Biochemist: The target is a cupin domain-containing protein from Sphingomonas, possibly just one domain of it. The site is an arginine-rich surface of loops and a short helix, and the binder is a nanobody.

Target: MKKALLLGITTLLISSAAPAQMNADQLEWGPPPAGLPDGALFAVLAGNPEQPGPFVIRLRFPPGYKILPHRHSGDEQITVLSGEVSLGRGRSYSERKATKLTRGGFSPEPPNTDHYAFTKEGVEIQIAGQGPFTIAYVRARDDPRRKR

Starting nanobody: EVQLVESGGGLVQPGGSLRLSCAASGRTSSLKQMAWFRQAPGQEREFVAGIKLKSGSTLYADSVRGRFTNSRDNSKNTLYLQMNSLRAEDTAVYYCAAMEFDAVEISTDLDDFDYWGQGTLVTVSS

Modelled complex:
């Protein structure tokens, strides 16, 4: 007997306005949320990364971009759209231990898992995840929000 | 915006004990970590003990582990350093420090701390 589930399903049939469909040239690129080093570009495809709930975003990292060990409160599913990014896991930055991903490459990042990233030549990635998009660095000195 | 005031320093014999206090005031709800540092004459300021305010997790310098204990008042506005089995090399000015940024690890780097007290002198001498 699943009467409560049927009532929930009925509520799902009355959704808000449909999410926009778009081509890449319609994306609005701007600075990312605080907590990523300067130079990245950020676009929102779906949802709101600052709020609870699912989101989809894109990030562009310029050549030489690095993100030191950090974690997120929600999961991330990372897909490489162009270029390359190397992803490592753990509390210590090590380029030797990172895995290089190229176009079509994929990495799941579970919640609260320490990881880091770098690109030598630049990359565009897409991230699907669960908000809020938070960033906590393993070491305080690595946090770009700190003014030095 | 945050003020830290240390107290409890003084003269003590080797093997003795002291308890230092650091009273925090102002926007203390923004603080994420607090620590004790010390500076002996002619030396650089060094980390002694740190604590994450939300979890209560602590970290101690090797030279004081087992002898010093960091703790805080249930009100969360006062940090204590219980110093036991004191030695002559513990003689220093002790500073309380506080940090607003969230981090996974307890920081031991002077440059990570946003607020500092003026210090309290501890002298261990026979």
């Amino acid at each position: 007997m699943k009467k409560a589930l049927l009532l929930g399903i009925t509520t799902l049939l009355i959704s808000s306005a449909a999410p926009a469909q778009m081509n890449a040239d319609q994306l609005e690129w701007g600075p990312p949320p605080a907590g990523l080093p300067d130079g990245a570009l950020f676009a929102v495809l779906a949802g709101n990364p600052e709020q609870p709930g699912p989101f989809v975003i894109r990030l562009r990292f310029p050549p030489g971009y690095k993100i030191l060990p950090h974690r997120h409160s929600g999961d991330e599913q990372i897909t490489v759209l162009s270029g390359e990014v190397s992803l490592g896991r753990g509390r210590s930055y090590s380029e030797r231990k990172a895995t290089k991903l190229t176009r079509g490459g994929f990495s799941p990042e579970p919640p609260n898992t320490d990881h880091y990233a770098f690109t030598k030549e630049g990359v565009e990635i897409q991230i699907a995840g669960q908000g809020p998009f938070t960033i906590a660095y393993v070491r305080a000195r690595d946090d770009p929000r700190r003014k030095r | 915006e945050v003020q830290l005031v240390e107290s409890g320093g003084g003269l003590v014999q080797p093997g003795g004990s002291l308890r230092l206090s650091c009273a925090a005031s102002g926007r203390t709800s923004s603080l994420k970590q607090m620590a004790w540092f010390r500076q002996a004459p002619g030396q650089e300021r060094e980390f002694v003990a740190g604590i994450k305010l939300k979890s209560g997790s602590t970290l101690y310098a090797d030279s004081v582990r087992g002898r010093f204990t960091n703790s805080r008042d249930n009100s969360k506005n006062t940090l204590y350093l219980q110093m036991n089995s004191l030695r002559a090399e513990d003689t220093a000015v002790y500073y309380c420090a506080a940090m607003e940024f969230d981090a996974v690890e307890i920081s031991t780097d002077l440059d990570d701390f946003d607020y500092w007290g003026q210090g309290t002198l501890v002298t261990v001498s026979s």

Structural biologist: Every structure and outcome here is a computed prediction, with no experimental measurement behind it. Numbering runs sequentially along each chain, without an antibody scheme. All substitutions lie in the nanobody's CDR3 loop, and the residues they touch are the target's. Each mutant is built on and compared with the reference, the best design so far.

Biochemist: What does arginine in place of Glu105 do?

Structural biologist: Glu105 forms a salt bridge with Arg91 and a backbone hydrogen bond with Val138, packing against both. Predicted affinity falls sharply, and no reliable binding mode emerges. Reversing the charge probably turns attraction to Arg91 into repulsion.

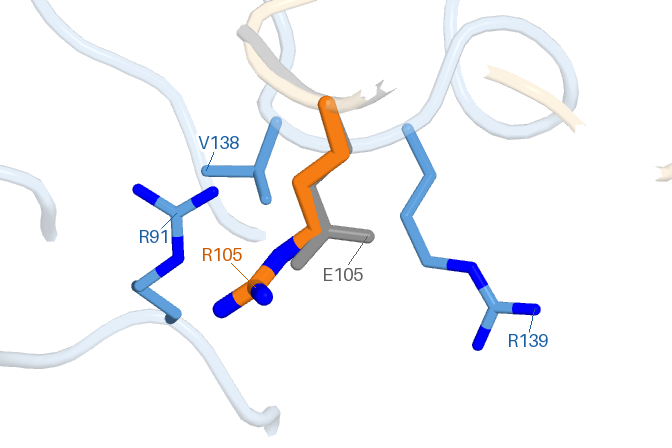
Arginine in place of Glu105, overlaid on the reference pose near Arg91, Val138 and Arg139, with old side chains gray, new ones orange and target residues blue. Each close-up shows one of several predicted models, with close polar atoms joined by dashes; some don't hold up in repeat predictions, and the text doesn't count them.

Biochemist: And glutamine in place of Asp111, proline in place of Asp112 and glutamate in place of Asp114?

Structural biologist: Asp111 and Asp112 make backbone hydrogen bonds to Arg146, which Asp114 only grazes. Asp112 also forms a salt bridge with it and rests on Ala140. The predicted effect is negative, leaving the placement uncertain. Proline may distort the backbone, but no substitution is isolated.

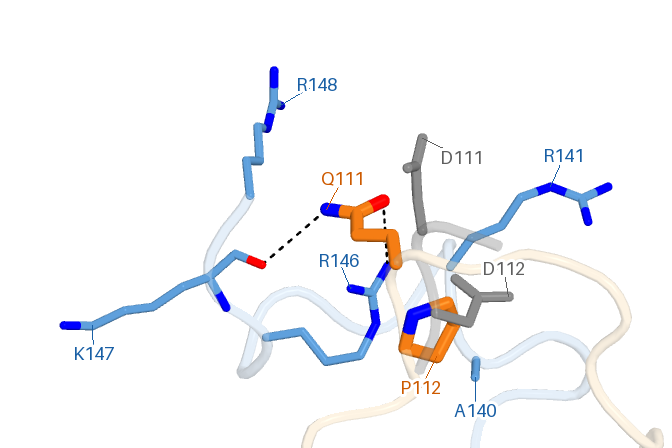
Proline in place of Asp112 and glutamine in place of Asp111, near Ala140 and Arg146.

Biochemist: What about lysine in place of Val104?

Structural biologist: Val104 nestles against Arg71, Tyr137 and Val138, with a backbone hydrogen bond to Tyr137. Lysine is predicted to impair binding severely, with no dependable pose. This spot likely prefers a compact, nonpolar side chain.

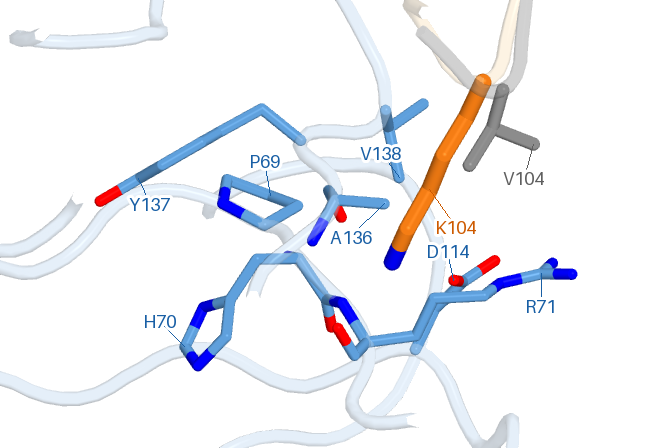
Lysine in place of Val104, overlaid on the reference pose near Arg71, Tyr137 and Val138.

Biochemist: Glycine in place of the nanobody's Asp114?

Structural biologist: That aspartate just brushes Arg146. Predicted affinity is essentially unchanged, so the reference stays. Glycine makes no lasting contact and Asp112 loses its backbone bond to Arg146, suggesting that neither interaction counts for much.

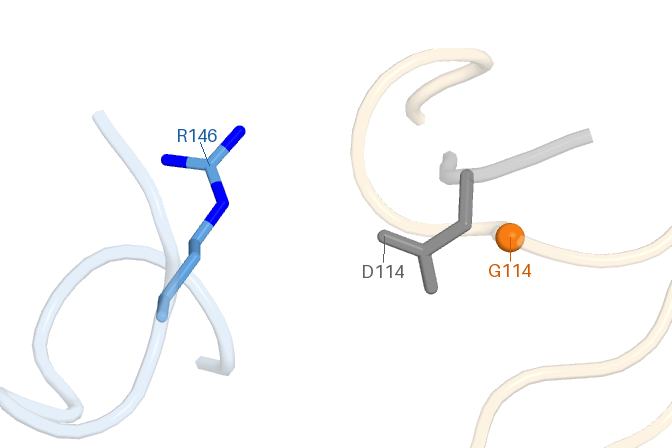
Glycine in place of Asp114, near Arg146.

Biochemist: How about leucine in place of Ala103, serine in place of Asp111 and glutamate in place of Asp114?

Structural biologist: Ala103 sits against Ala140, Asp111 bonds to Arg146 through the backbone, and Asp114 is marginal. Predicted affinity falls steeply, without a convincing complex. Leucine may crowd Ala140, though the other substitutions could contribute.

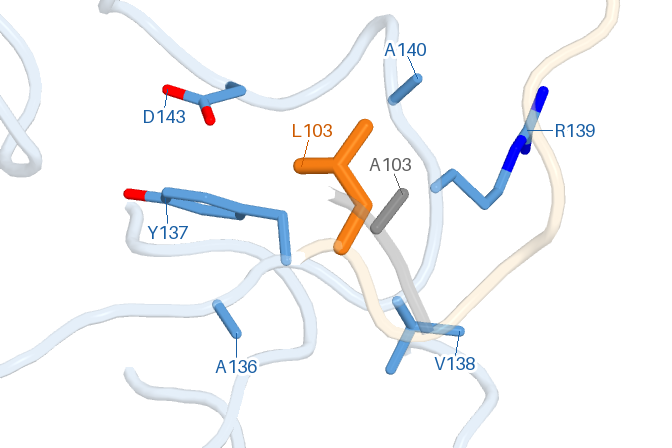
Leucine in place of Ala103, near Val138, Ala140 and Asp143.

Biochemist: Take valine in place of Asp112, tyrosine in place of Phe113 and glutamate in place of Asp114.

Structural biologist: Asp112 has its salt bridge to Arg146 and contact with Ala140, while the other two hardly reach Arg146. The predicted effect is positive, and this mutant becomes the reference. Val112 packs against Ala140, Arg141 and Arg146; Tyr113 and Glu114 hold no consistent contact. Nonpolar packing may outweigh the lost salt bridge, although the three share the credit.

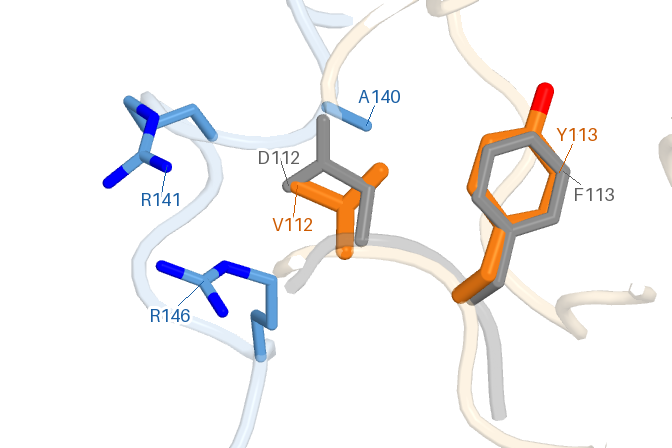
Valine in place of Asp112 and tyrosine in place of Phe113, near Ala140, Arg141 and Arg146.

Biochemist: Phenylalanine in place of Met99, with serine in place of Thr108?

Structural biologist: Met99 leans on Ala140, and Thr108 has no regular partner. The pair is predicted to improve binding and is carried forward. Phe99 still meets Ala140 and Ser108 stays clear, so the contacts don't explain the gain.

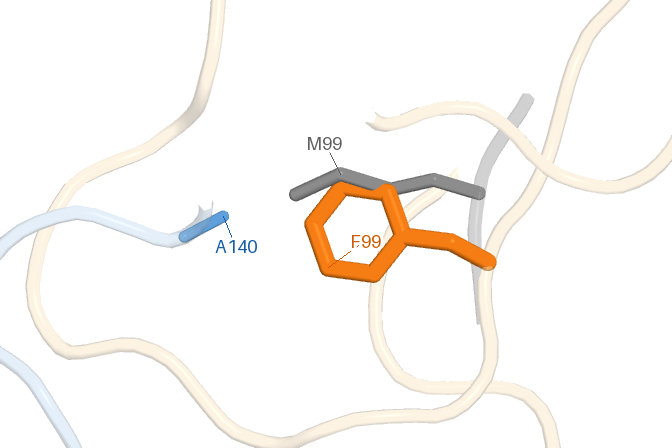
Phenylalanine in place of Met99, beside Ala140.

Biochemist: What happens with threonine in place of Val104?

Structural biologist: In this reference, valine contacts Arg71 and Val138 and keeps its backbone bond to Tyr137. Predicted affinity falls a long way, and the pose becomes unreliable. Threonine has nearly valine's shape, so the likely cost is putting a hydroxyl where a methyl group packed.

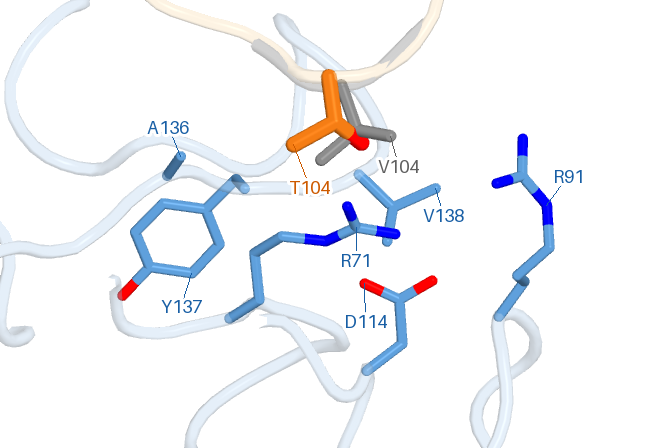
Threonine in place of Val104, near Arg71, Tyr137 and Val138.

Biochemist: And leucine in place of Phe101?

Structural biologist: The ring now lies against Asp143 and Arg146. Predicted affinity rises, making this the reference. Leucine keeps both contacts and adds Arg145, perhaps because a smaller, flexible side chain fits better along the arginines' hydrocarbon stems.

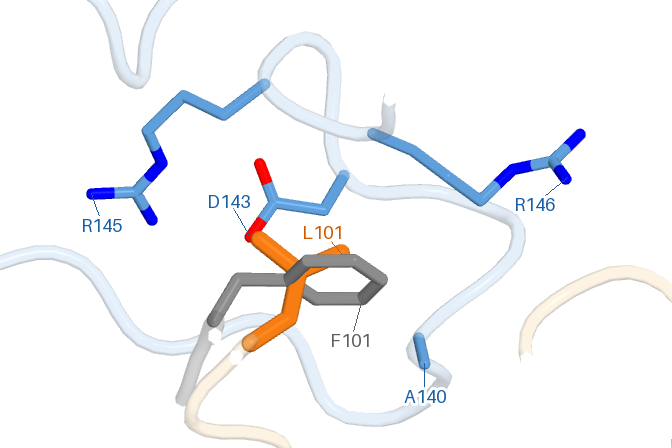
Leucine in place of Phe101, near Asp143, Arg145 and Arg146.

Biochemist: What of tryptophan in place of Leu101, leucine in place of Asp102 and tryptophan in place of Asp109?

Structural biologist: Leu101 has those three contacts, Asp102 skims Ala136 and Tyr137, and Asp109 forms a salt bridge with Arg141. The predicted effect is strongly negative, with no trustworthy pose. Added bulk and the loss of two negative charges facing a basic site are both plausible causes.

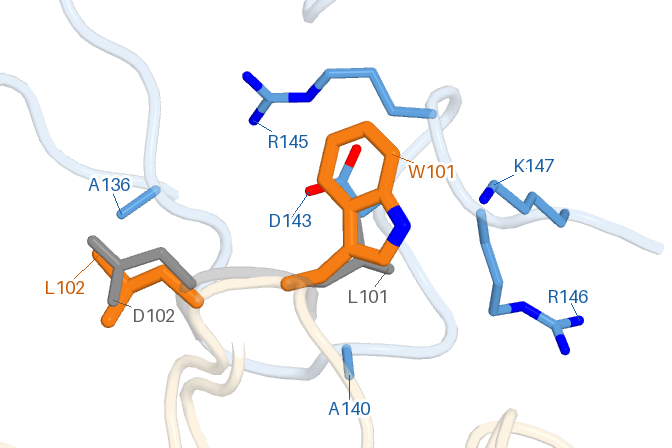
Tryptophan in place of Leu101 and leucine in place of Asp102, overlaid on the reference pose near Ala136, Asp143 and Arg146.

Biochemist: Tyrosine in place of Ala103, leucine in place of Val104 and glutamate in place of Asp109?

Structural biologist: Ala103 touches Ala140, and Asp109 pairs with Arg141. Val104 contacts Arg71 and Val138, its backbone now bonding to both Tyr137 and Val138. This set is predicted to impair binding greatly, and the nanobody finds no clear position. Larger side chains may push the paired backbones apart.

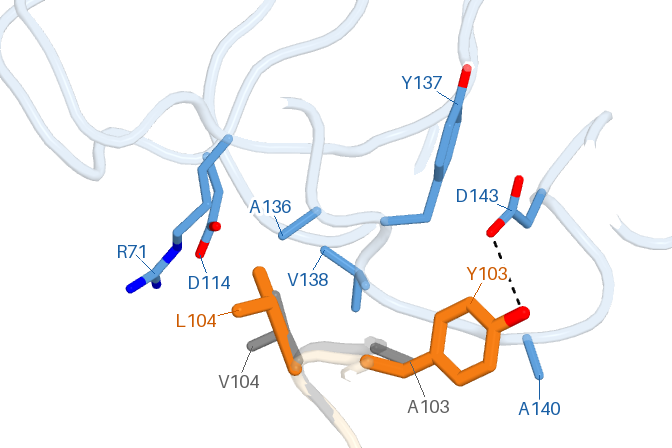
Leucine in place of Val104 and tyrosine in place of Ala103, near Arg71, Val138 and Ala140.

Biochemist: Suppose we have valine in place of Leu101, arginine in place of Ala103 and tyrosine in place of Val104.

Structural biologist: The originals cover Asp143, Arg145 and Arg146, then Ala140, then Arg71 and Val138. Predicted affinity falls heavily, and the binding mode is unresolved. Crowding and an added positive charge are suspects that can't be separated.

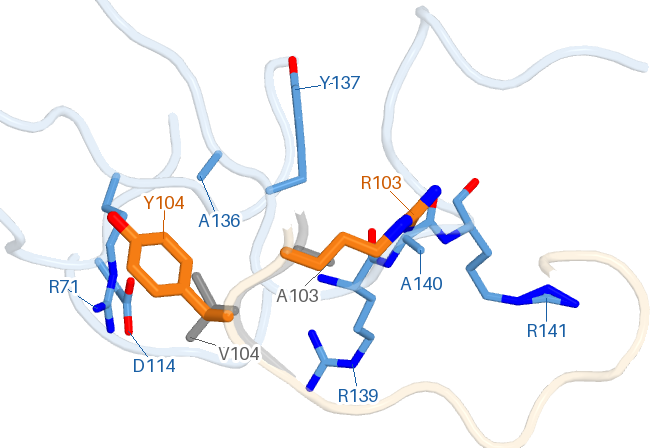
Tyrosine in place of Val104 and arginine in place of Ala103, overlaid on the reference pose near Arg71, Tyr137 and Ala140.

Biochemist: Glutamate in place of Leu101, plus tryptophan in place of Glu114?

Structural biologist: Leu101 spans Asp143, Arg145 and Arg146, while Glu114 scarcely meets Lys147. The predicted effect is negative and large. Glu101 keeps the arginines but loses Asp143, possibly through repulsion. Trp114 packs against Lys147 and Arg148, and Lys147 gains a salt bridge from the nanobody's Glu100 and a hydrogen bond from its Tyr115. Extra contacts need not mean better predicted binding.

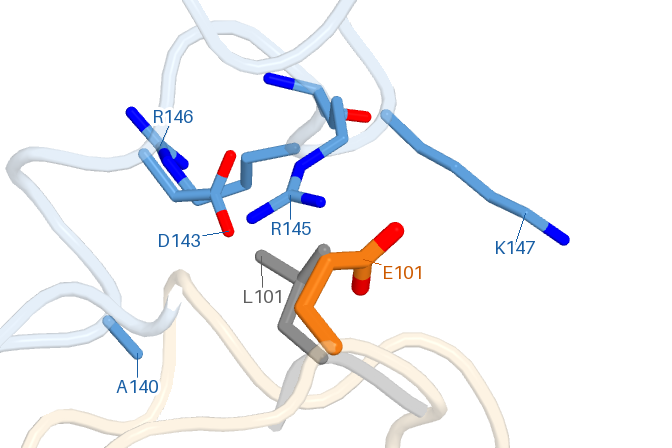
Glutamate in place of Leu101, near Asp143, Arg145 and Arg146.

Biochemist: How does serine in place of Ala103 fare with asparagine in place of Asp111?

Structural biologist: Ala103 abuts Ala140, and Asp111 has its backbone bond to Arg146. Predicted affinity falls markedly. Serine still touches Ala140, but asparagine loses the bond and is barely within reach of Arg146. Either a hydroxyl at a nonpolar contact or the lost charge could be responsible.

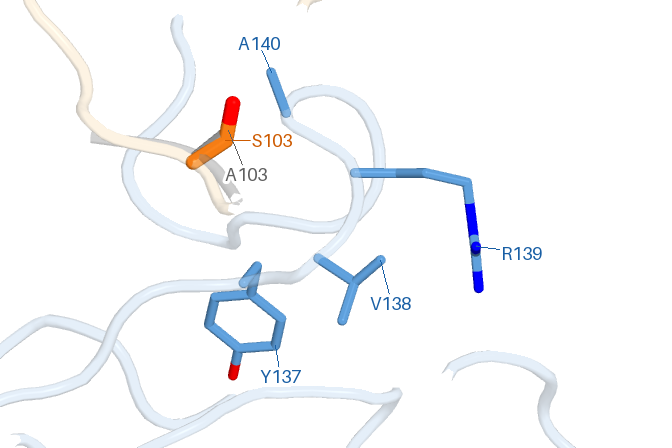
Serine in place of Ala103, near Val138 and Ala140.

Biochemist: Asparagine in place of Val112?

Structural biologist: Valine fits against Ala140, Arg141 and Arg146. Asparagine is predicted to impair binding substantially. It retains Ala140 and hydrogen-bonds to Arg146 but stops packing on either arginine, which suggests that packing is worth more here than a polar bond.

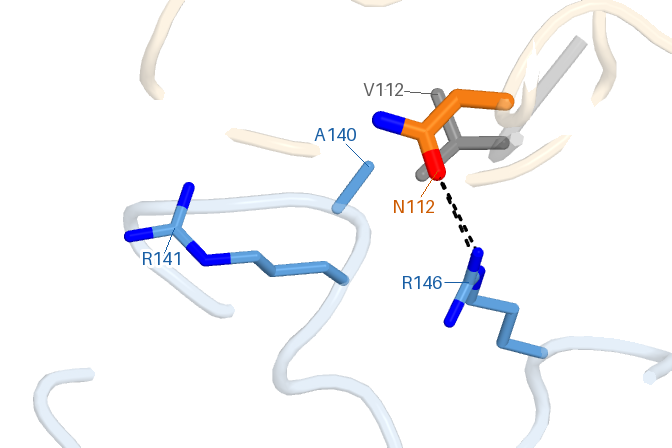
Asparagine in place of Val112, near Ala140, Arg141 and Arg146.

Biochemist: Consider tryptophan in place of Phe99, tyrosine in place of Leu101 and glutamate in place of Asp111.

Structural biologist: Phe99 covers Ala140, Leu101 meets Asp143 and the neighboring arginines, and Asp111 bonds to Arg146. The predicted effect is severely negative, with no settled pose. All three side chains grow, so crowding is a reasonable guess.

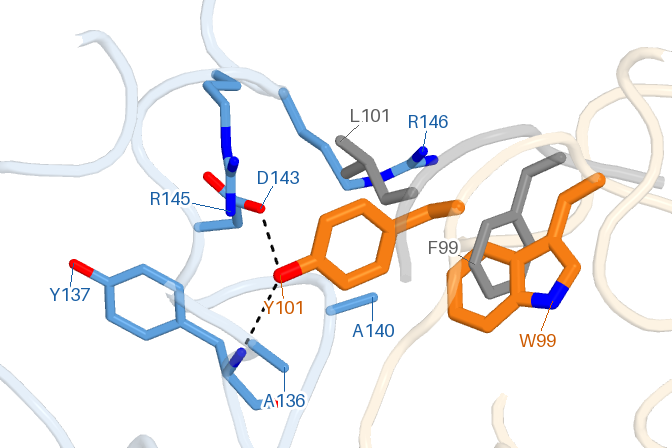
Tyrosine in place of Leu101 and tryptophan in place of Phe99, near Ala140, Asp143 and Arg146.

Biochemist: And tryptophan in place of Leu101 by itself?

Structural biologist: Leucine again starts against Asp143, Arg145 and Arg146. Predicted affinity falls sharply. Tryptophan holds the arginines but loses Asp143, probably being too large to sit as leucine does.

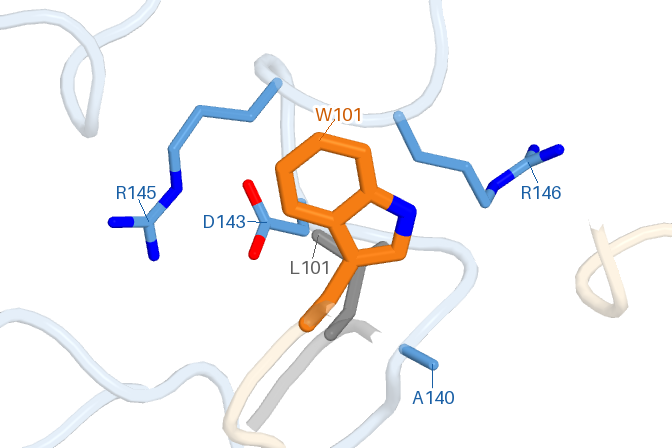
Tryptophan in place of Leu101, near Asp143, Arg145 and Arg146.

Biochemist: Which design comes out best overall?

Structural biologist: The one carrying Phe99, Leu101, Ser108, Val112, Tyr113 and Glu114. Its predicted binding is far better than the starting design's, though confidence in the modelled interface is only moderate.

Final nanobody: EVQLVESGGGLVQPGGSLRLSCAASGRTSSLKQMAWFRQAPGQEREFVAGIKLKSGSTLYADSVRGRFTNSRDNSKNTLYLQMNSLRAEDTAVYYCAAFELDAVEISSDLDVYEYWGQGTLVTVSS

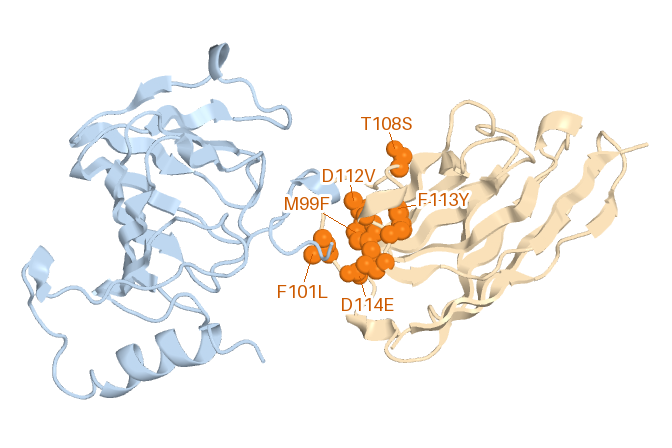
The whole final complex, with the target pale blue, the nanobody pale orange and side chains that differ from the start as orange spheres.

Biochemist: So what does this target want from a binder?

Structural biologist: The predictions favor nonpolar side chains of modest size, flanked by acidic ones. Val104 and Glu105 pair their backbones with the target's Tyr137 and Val138, and Glu105 forms salt bridges with Arg91 and Arg139. Leu101 and Val112 pack along the arginines around Ala140. Phe99 and Ala103 on Ala140, Asp109 at Arg141 and Asp111 at Arg146 also look worth keeping, though none was varied alone.

The predictions argue against positive charge at nanobody positions 104 and 105, even small polar replacements for Val104 or Val112, and tryptophan at 101. Extra bulk at 103 looks risky too. Basic as the site is, its arginines appear to offer packing surfaces as well as charges.